Side-chain changes in a nanobody designed against thioredoxin

The target is thioredoxin from Actinomycetes: MTMTLDNHDETVKDGIVLIDFWAEWCGPCKRFGPVFEKVSAANEDAVFAKVDTEDQQELAAKYGVTSIPTLVIYRDGIPVFGQPGALPESALTDVLGQVRELDMEQTRAQYEEQLKEAGRA

The starting nanobody, numbered sequentially along the chain, is: QVQLVESGGGLVQAGGSLRLSCAASGYTSALFGMGWYRQAPGKERELVAGIVLVSGIKYYADSVKGRFTISRDNAKNTVYLQMNSLKPEDTAVYYCAAQDLEGLLLQYWGQGTQVTVSS

The predicted pose of the binder on its target:
């Protein structure tokens, strides 16, 4: 799906959501795009979303994206993975498997504690 | 401010092992993730391995999977890279990097530590 500033918050609220930040001029993005789509076909229970950073500059800025591609994964409204750079298919699949196995009660508690300790709650 | 200090680099023969450490100091509660990158002469900096601090998720480049292991201590301030079965092509400057909790931007970099693998 295409992600924009307007649909971002509702999209990442629930379930597993993968976000690919890309641009048309970006060679590595064009190599990663097919990997992202192939993995999406094998994981129809998760949302695979793309942000065109040229079109959605404000959304990219909110994430602090300074290099592309950048991959972010949410589960149940919590960012659980974020990495500048493309991943090979094997690494993306492995990361997604780890996301599915997270103890979300524990992960949410840890995330909320970190935000509080950082003064960002 | 967060400061990252790498240690553990050096010269090793092919097939050998090294353990790199990255100690984070300062405002470390603001960190989302930490990882290792490397840059060989004339090449672009590339991901080696990373760990997400909030979730514990670990990830590796294909070229090091099965040979390198990323880990952290329970205090969340030090990340390790255990490098086994080293090859001459692993020769590079290895950099520790860390991401901010909210921006997910790689905002902090160490000075780098040289790893040289001779045949």
């Amino acid at each position: 799906m295409t992600m924009t500033l307007d649909n971002h918050d509702e999209t990442v609220k629930d379930g597993i959501v993968l976000i690919d930040f890309w641009a048309e001029w970006c060679g590595p993005c064009k190599r990663f795009g097919p990997v992202f789509e192939k993995v999406s076909a094998a994981n129809e229970d998760a949302v695979f979303a793309k942000v065109d950073t040229e079109d959605q500059q404000e959304l990219a800025a909110k994430y602090g994206v300074t290099s592309i591609p950048t991959l972010v994964i949410y589960r149940d409204g919590i960012p659980v993975f974020g990495q500048p750079g493309a991943l090979p298919e094997s690494a993306l699949t492995d990361v997604l498997g780890q996301v599915r196995e997270l103890d979300m009660e524990q992960t949410r508690a840890q995330y909320e504690e970190q935000l509080k300790e950082a003064g960002r709650a | 401010q967060v400061q990252l200090v790498e240690s553990g680099g050096g010269l090793v023969q092919a097939g050998g092992s090294l353990r790199l450490s990255c100690a984070a100091s300062g405002y470390t509660s603001a960190l989302f993730g930490m990882g290792w990158y490397r840059q060989a002469p004339g090449k672009e900096r590339e991901l080696v391995a990373g760990i997400v601090l909030v979730s514990g998720i670990k990830y590796y480049a294909d070229s090091v999977k099965g040979r390198f292991t990323i880990s952290r201590d329970n205090a969340k301030n030090t990340v390790y890279l255990q490098m086994n079965s080293l090859k001459p092509e692993d020769t590079a400057v290895y950099y520790c990097a860390a991401q901010d909790l909210e921006g997910l931007l790689l905002q902090y970099w160490g000075q780098g530590t040289q790893v040289t693998v001779s045949s």

Nothing here is measured; all structures and outcomes come from computational prediction.

1. The mutant carrying Ser55Thr in CDR2 and Leu105Gly in CDR3 is predicted to bind better than the starting nanobody and becomes the working design. Thr55 keeps serine's contacts with target Val80 and Leu102. Gly105 gives up leucine's packing against target Gly64 and Thr66, but backbone hydrogen bonds appear from Gly105 to target Tyr63 and from binder Leu106 to target Gly64. Removing the side chain may let the two backbones pair.

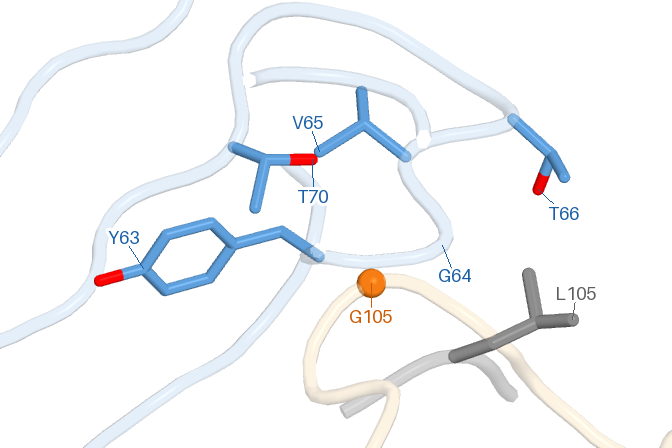
Leu105Gly beside target Tyr63, Gly64 and Thr66, with the old side chain in gray, the new residue in orange and the target in blue. Each close-up shows one of several predicted models, with close polar atoms joined by dashes; the description keeps to bonds found in a majority of the models.

2. Ser29Tyr in CDR1, combined with Leu101Val in CDR3, gives a predicted loss. Tyr29 makes the same contacts as serine. Leu101 lies against Tyr111, Gln114 and Leu115 of a target helix, whereas the shorter valine reaches only Leu115, probably leaving this surface less well covered.

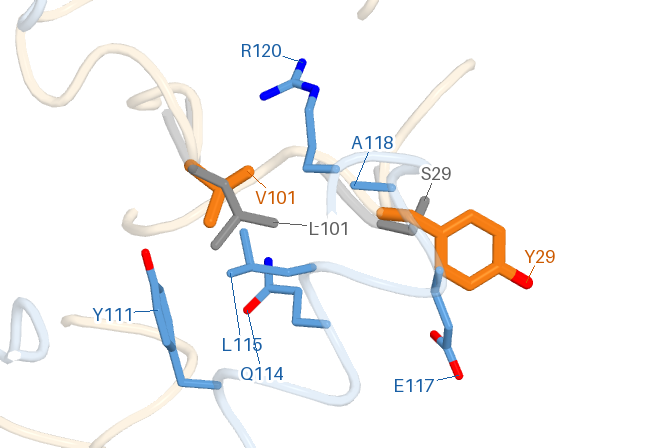
Leu101Val and Ser29Tyr with target Tyr111, Gln114, Leu115, Glu117 and Ala118.

3. With Ile57His in CDR2 and Leu106Lys in CDR3, predicted binding is much weaker. The complex cannot be placed reliably, so the new contacts are unknown. Ile57 normally rests on target Val95, Gln98 and Val99, a largely nonpolar patch that may suit histidine poorly, although the charge introduced at 106 could also be responsible.

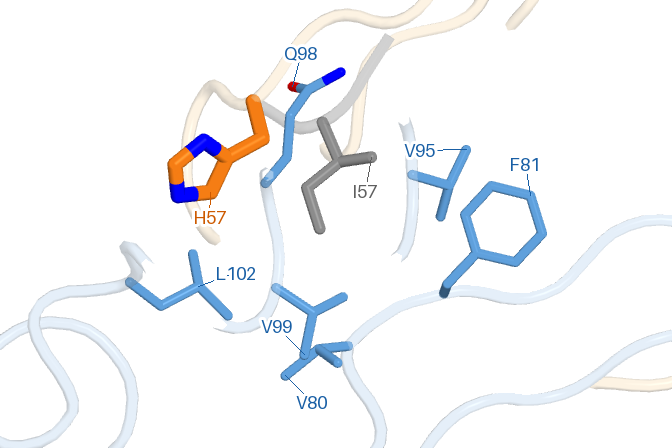
Ile57His with target Val95, Gln98 and Val99.

4. Tyr27Arg in CDR1 together with Gln107Lys in CDR3 underperforms in silico. Arg27 preserves a hydrogen bond to the backbone of target Ala118 but loses the ring's packing there, and Lys107 fails to hold glutamine's contact with target Pro84. Binder Gly105 also loses its backbone bond. Neither positive charge finds an acidic partner to compensate.

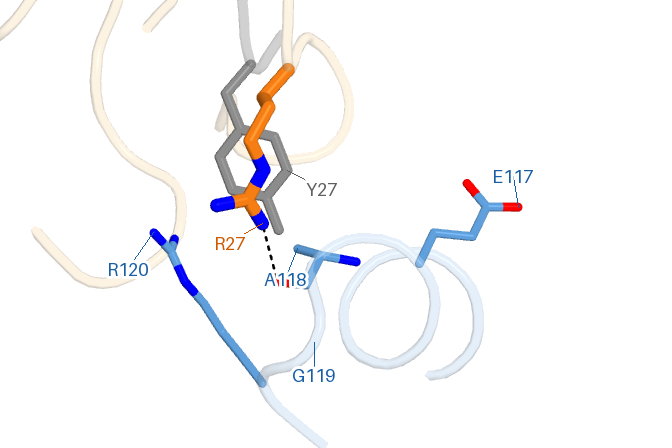
Tyr27Arg with target Glu117, Ala118 and Arg120.

5. The CDR3 mutant Leu101Asp with Glu102Asp is predicted to bind more weakly. Asp101 only grazes the target helix that leucine covers, and the shorter acid at 102 no longer rests on target Arg120. Binder Asp100 also loses its salt bridge to that arginine. A carboxylate is probably a poor substitute for leucine beside target Tyr111 and Leu115.

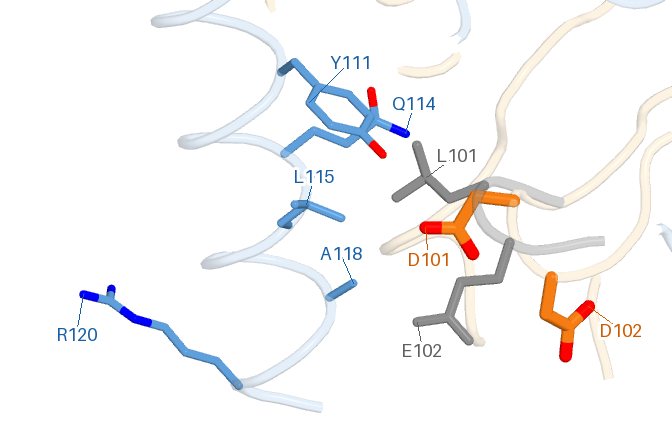
Leu101Asp and Glu102Asp with target Tyr111, Leu115 and Arg120.

6. Leu104Phe and Leu106Ile, both in CDR3, leave predicted binding essentially unchanged and are not retained. Phe104 keeps leucine's contacts with target Tyr63, Val72 and Pro79 and adds Gly82, suggesting room for a ring. Ile106 trades the backbone bond to target Gly64 for packing on Pro84, so gains and losses may cancel.

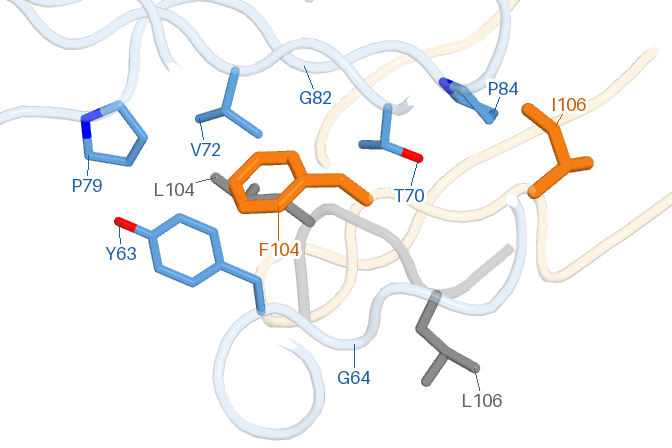
Leu104Phe and Leu106Ile with target Tyr63, Gly64, Val72, Pro79, Gly82 and Pro84.

7. Ala30Ile in CDR1 and Gly103Lys in CDR3 produce a predicted gain, and both enter the working design. Ile30, like alanine, makes only glancing contact. Lys103 lies against target Tyr63 and Gly64, which glycine scarcely reaches. No salt bridge appears, so any benefit from lysine probably comes from its long hydrocarbon stem.

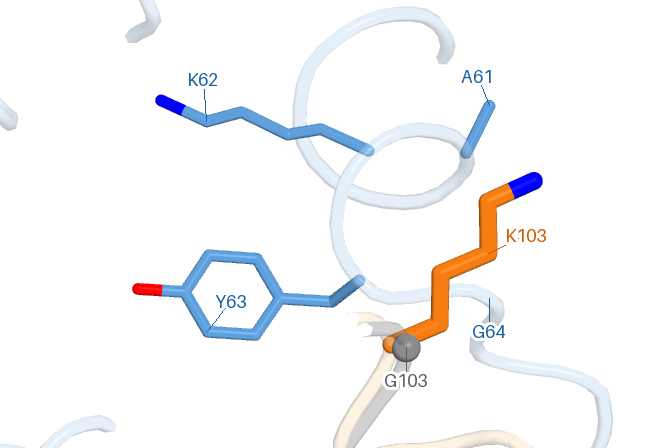
Gly103Lys with target Lys62, Tyr63 and Gly64.

8. Reverting two CDR3 positions, Lys103Gly and Gly105Leu, brings a large predicted loss. The lysine's packing disappears. Leu105 touches target Tyr63, Val65, Thr70, Val72 and Gly82 but forfeits the backbone bond to Tyr63, while binder Ser29 and Leu31 lose their bonds to target Gln114. Accommodating the leucine may shift the nanobody as a whole.

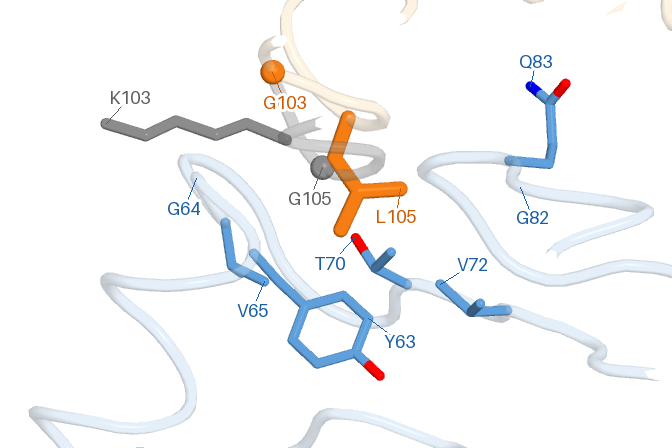
Gly105Leu and Lys103Gly with target Tyr63, Gly64, Val65, Thr70 and Val72.

9. Ser29Ala in CDR1 with Tyr59Arg in CDR2 makes little predicted difference, and the working design stands. Position 29 bonds to target Gln114 through its backbone, which alanine preserves. Arg59 stays on target Phe81 and reaches Leu87, but gives up tyrosine's contacts with Gln83 and Val95. The contacts do not explain why this costs so little.

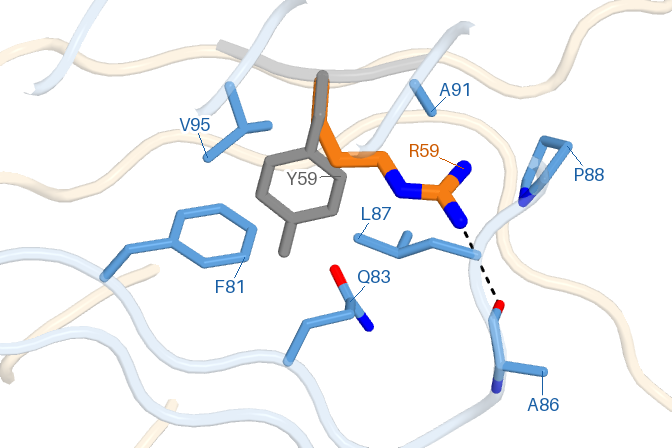
Tyr59Arg with target Phe81, Gln83, Leu87 and Val95.

10. Val52Ile in CDR2 plus Gln99Ile in CDR3 is predicted to bind more tightly, and both changes are carried forward. Ile52 sits on target Phe81, as valine does. Gln99 only brushes target Gly82, Gln83 and Pro84, whereas Ile99 settles against Pro84. Nonpolar side chains plausibly suit both rings, though the two contributions cannot be separated.

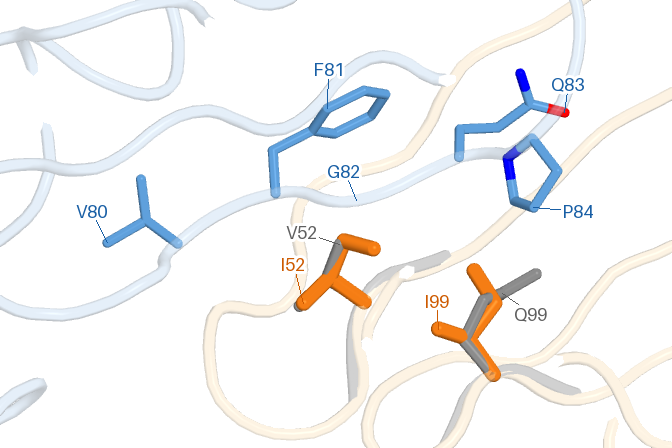
Gln99Ile and Val52Ile with target Phe81, Gly82, Gln83 and Pro84.

11. The mutant with Thr55Ser in CDR2 and Gly105Phe in CDR3 is predicted to bind far worse. Ser55 reproduces threonine's contacts. Phe105 lies against target Tyr63, Val65 and Pro84 but lacks glycine's backbone bond, and binder Tyr37, in the framework, loses its bond to the Pro84 backbone. Crowding by the ring is the likelier cause.

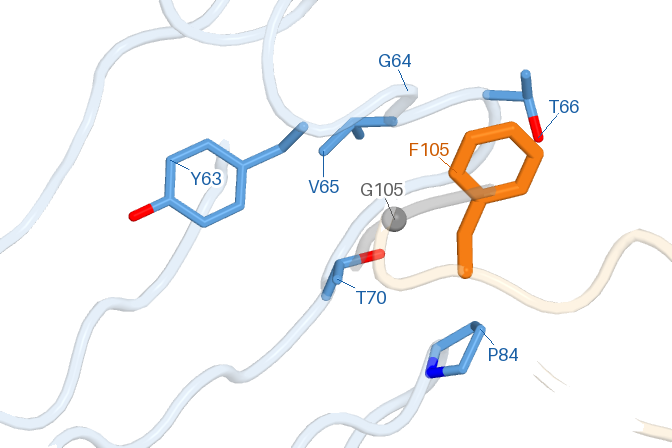
Gly105Phe with target Tyr63, Val65 and Pro84.

12. Predicted binding is weaker with Lys58Thr in CDR2 and Gly105Met in CDR3. Position 58 keeps its backbone bond to target Gln98. Met105 spreads across target Tyr63, Gly64, Val65, Thr70 and Val72, yet binder positions 105 and 106 both lose their backbone bonds, and binder Leu104 leaves target Val72. Even a flexible side chain appears to disturb the loop.

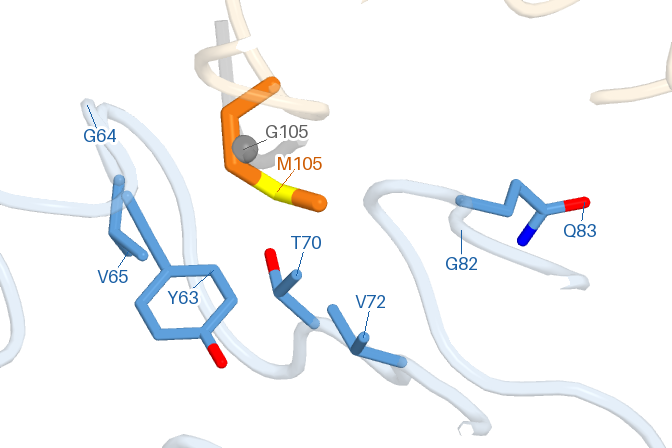
Gly105Met with target Tyr63, Gly64, Val65, Thr70 and Val72.

13. Thr55Ser in CDR2, now paired with Leu101His in CDR3, underperforms in silico. Serine again keeps the contacts at 55. His101 abandons target Tyr111, Gln114 and Leu115 for Ala118, and binder Ser29 loses its hold on the same helix. The polar ring seems a poor fit for the site leucine occupies.

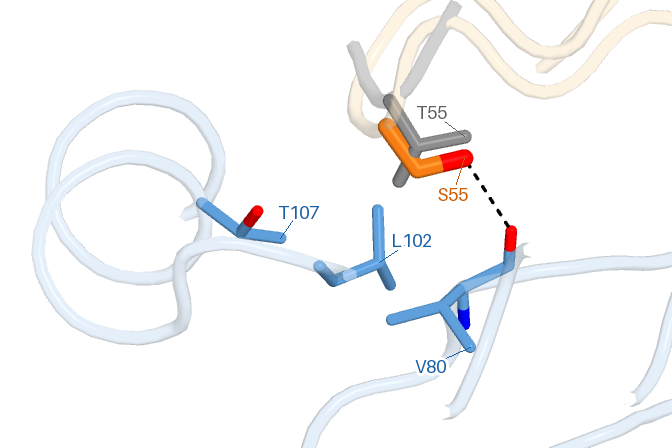
Thr55Ser with target Val80, Leu102 and Thr107.

14. Leu101Trp and Gln107Leu in CDR3 result in a predicted loss. Leu107 touches target Pro84 as glutamine does, but Trp101 retains only Tyr111 of leucine's target partners. Although binder Lys103 gains a bond to the backbone of target Ala61, binder Leu31 and Tyr37 lose theirs to target Gln114 and Gln83. Position 101 apparently needs the appropriate shape as well as hydrophobicity.

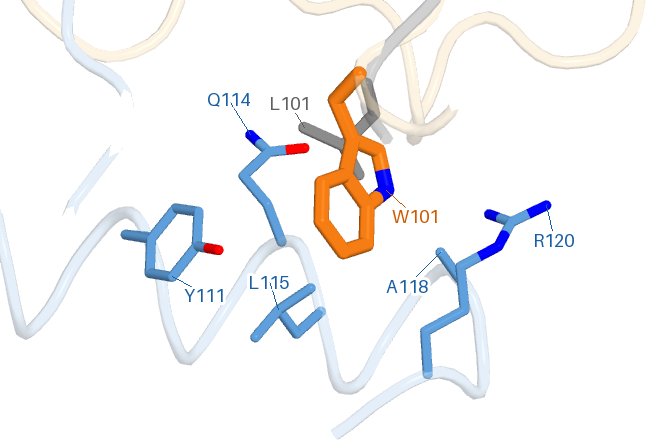
Leu101Trp with target Tyr111, Gln114 and Leu115.

15. Combining Val54Ile in CDR2 with Gly105Ile in CDR3 gives much weaker predicted binding. Ile54 keeps target Tyr111 but loses Gln110. Ile105 presses on target Gly64 and Val65 without the backbone bond to Tyr63, and binder Tyr37 and Ile99 lose their contacts with target Pro84. Branching so near the backbone may be hard to accommodate.

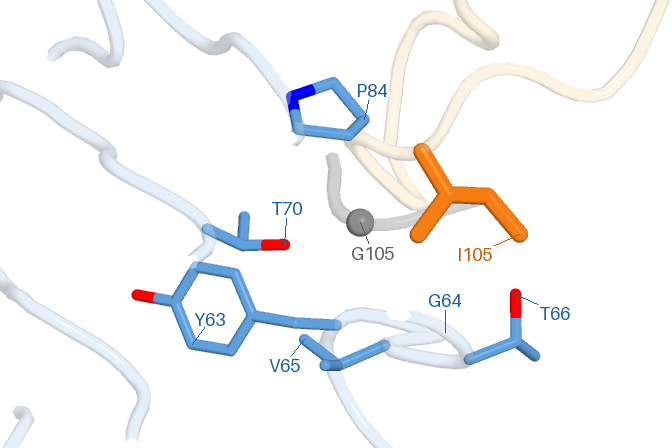
Gly105Ile with target Tyr63, Gly64, Val65 and Pro84.

16. The CDR3 mutant Lys103Gly with Gly105Phe is predicted to bind far more weakly. Gly103 merely skims the target loop that lysine covers. Phe105 here keeps the backbone bond to target Tyr63 and reaches Val72, Pro79 and Gly82, but binder Ser29 and Leu31 lose their bonds to target Gln114. That one backbone bond is therefore not enough; bulk at 105 may also displace distant contacts.

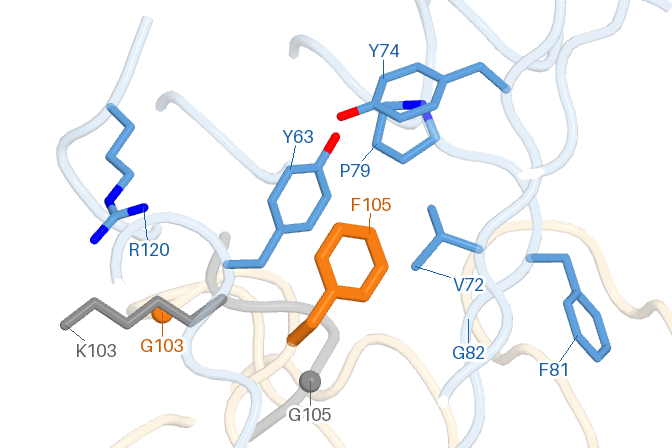
Gly105Phe and Lys103Gly with target Tyr63, Val72, Pro79 and Gly82.

The best design overall is mutant 10, which carries Ala30Ile, Val52Ile, Ser55Thr, Gln99Ile, Gly103Lys and Leu105Gly. Its interface is modelled with confidence, and it is predicted to bind far better than the starting nanobody.

Its sequence is: QVQLVESGGGLVQAGGSLRLSCAASGYTSILFGMGWYRQAPGKERELVAGIILVTGIKYYADSVKGRFTISRDNAKNTVYLQMNSLKPEDTAVYYCAAIDLEKLGLQYWGQGTQVTVSS

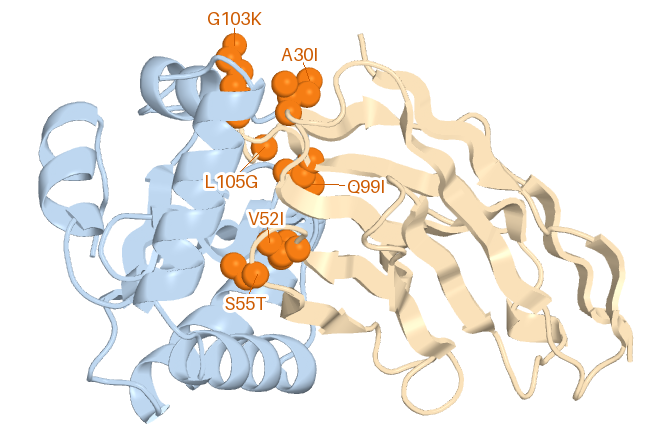
The whole final complex, with the target in pale blue, the nanobody in pale orange and the side chains that differ from the start as orange spheres.

Because the changes come in pairs, preferences at single positions remain inferences. The predictions favor a CDR3 whose backbone, at 104 to 106, pairs with target Tyr63 and Gly64. This calls for glycine at 105, since every mutant with leucine, isoleucine, methionine or phenylalanine there is predicted to bind worse. They also favor lysine at 103 and a large nonpolar residue at 104. Leucine at 101 suits target Tyr111, Gln114 and Leu115, while Asp100 and Glu102 supply salt bridges to target Arg120.

Elsewhere, the favored design sets nonpolar side chains against nonpolar surfaces: binder Phe32 and Ile52 on target Phe81, Ile99 on target Pro84, and Ile57 on target Val95 and Val99. Binder Tyr37 and Thr55 add hydrogen bonds to the target strands, and the CDR1 backbone bonds to target Gln114. The predictions argue against a side chain at 105, against smaller, charged or aromatic replacements at 101 and, more tentatively, against histidine at 57, arginine at 27 and lysine at 106 or 107.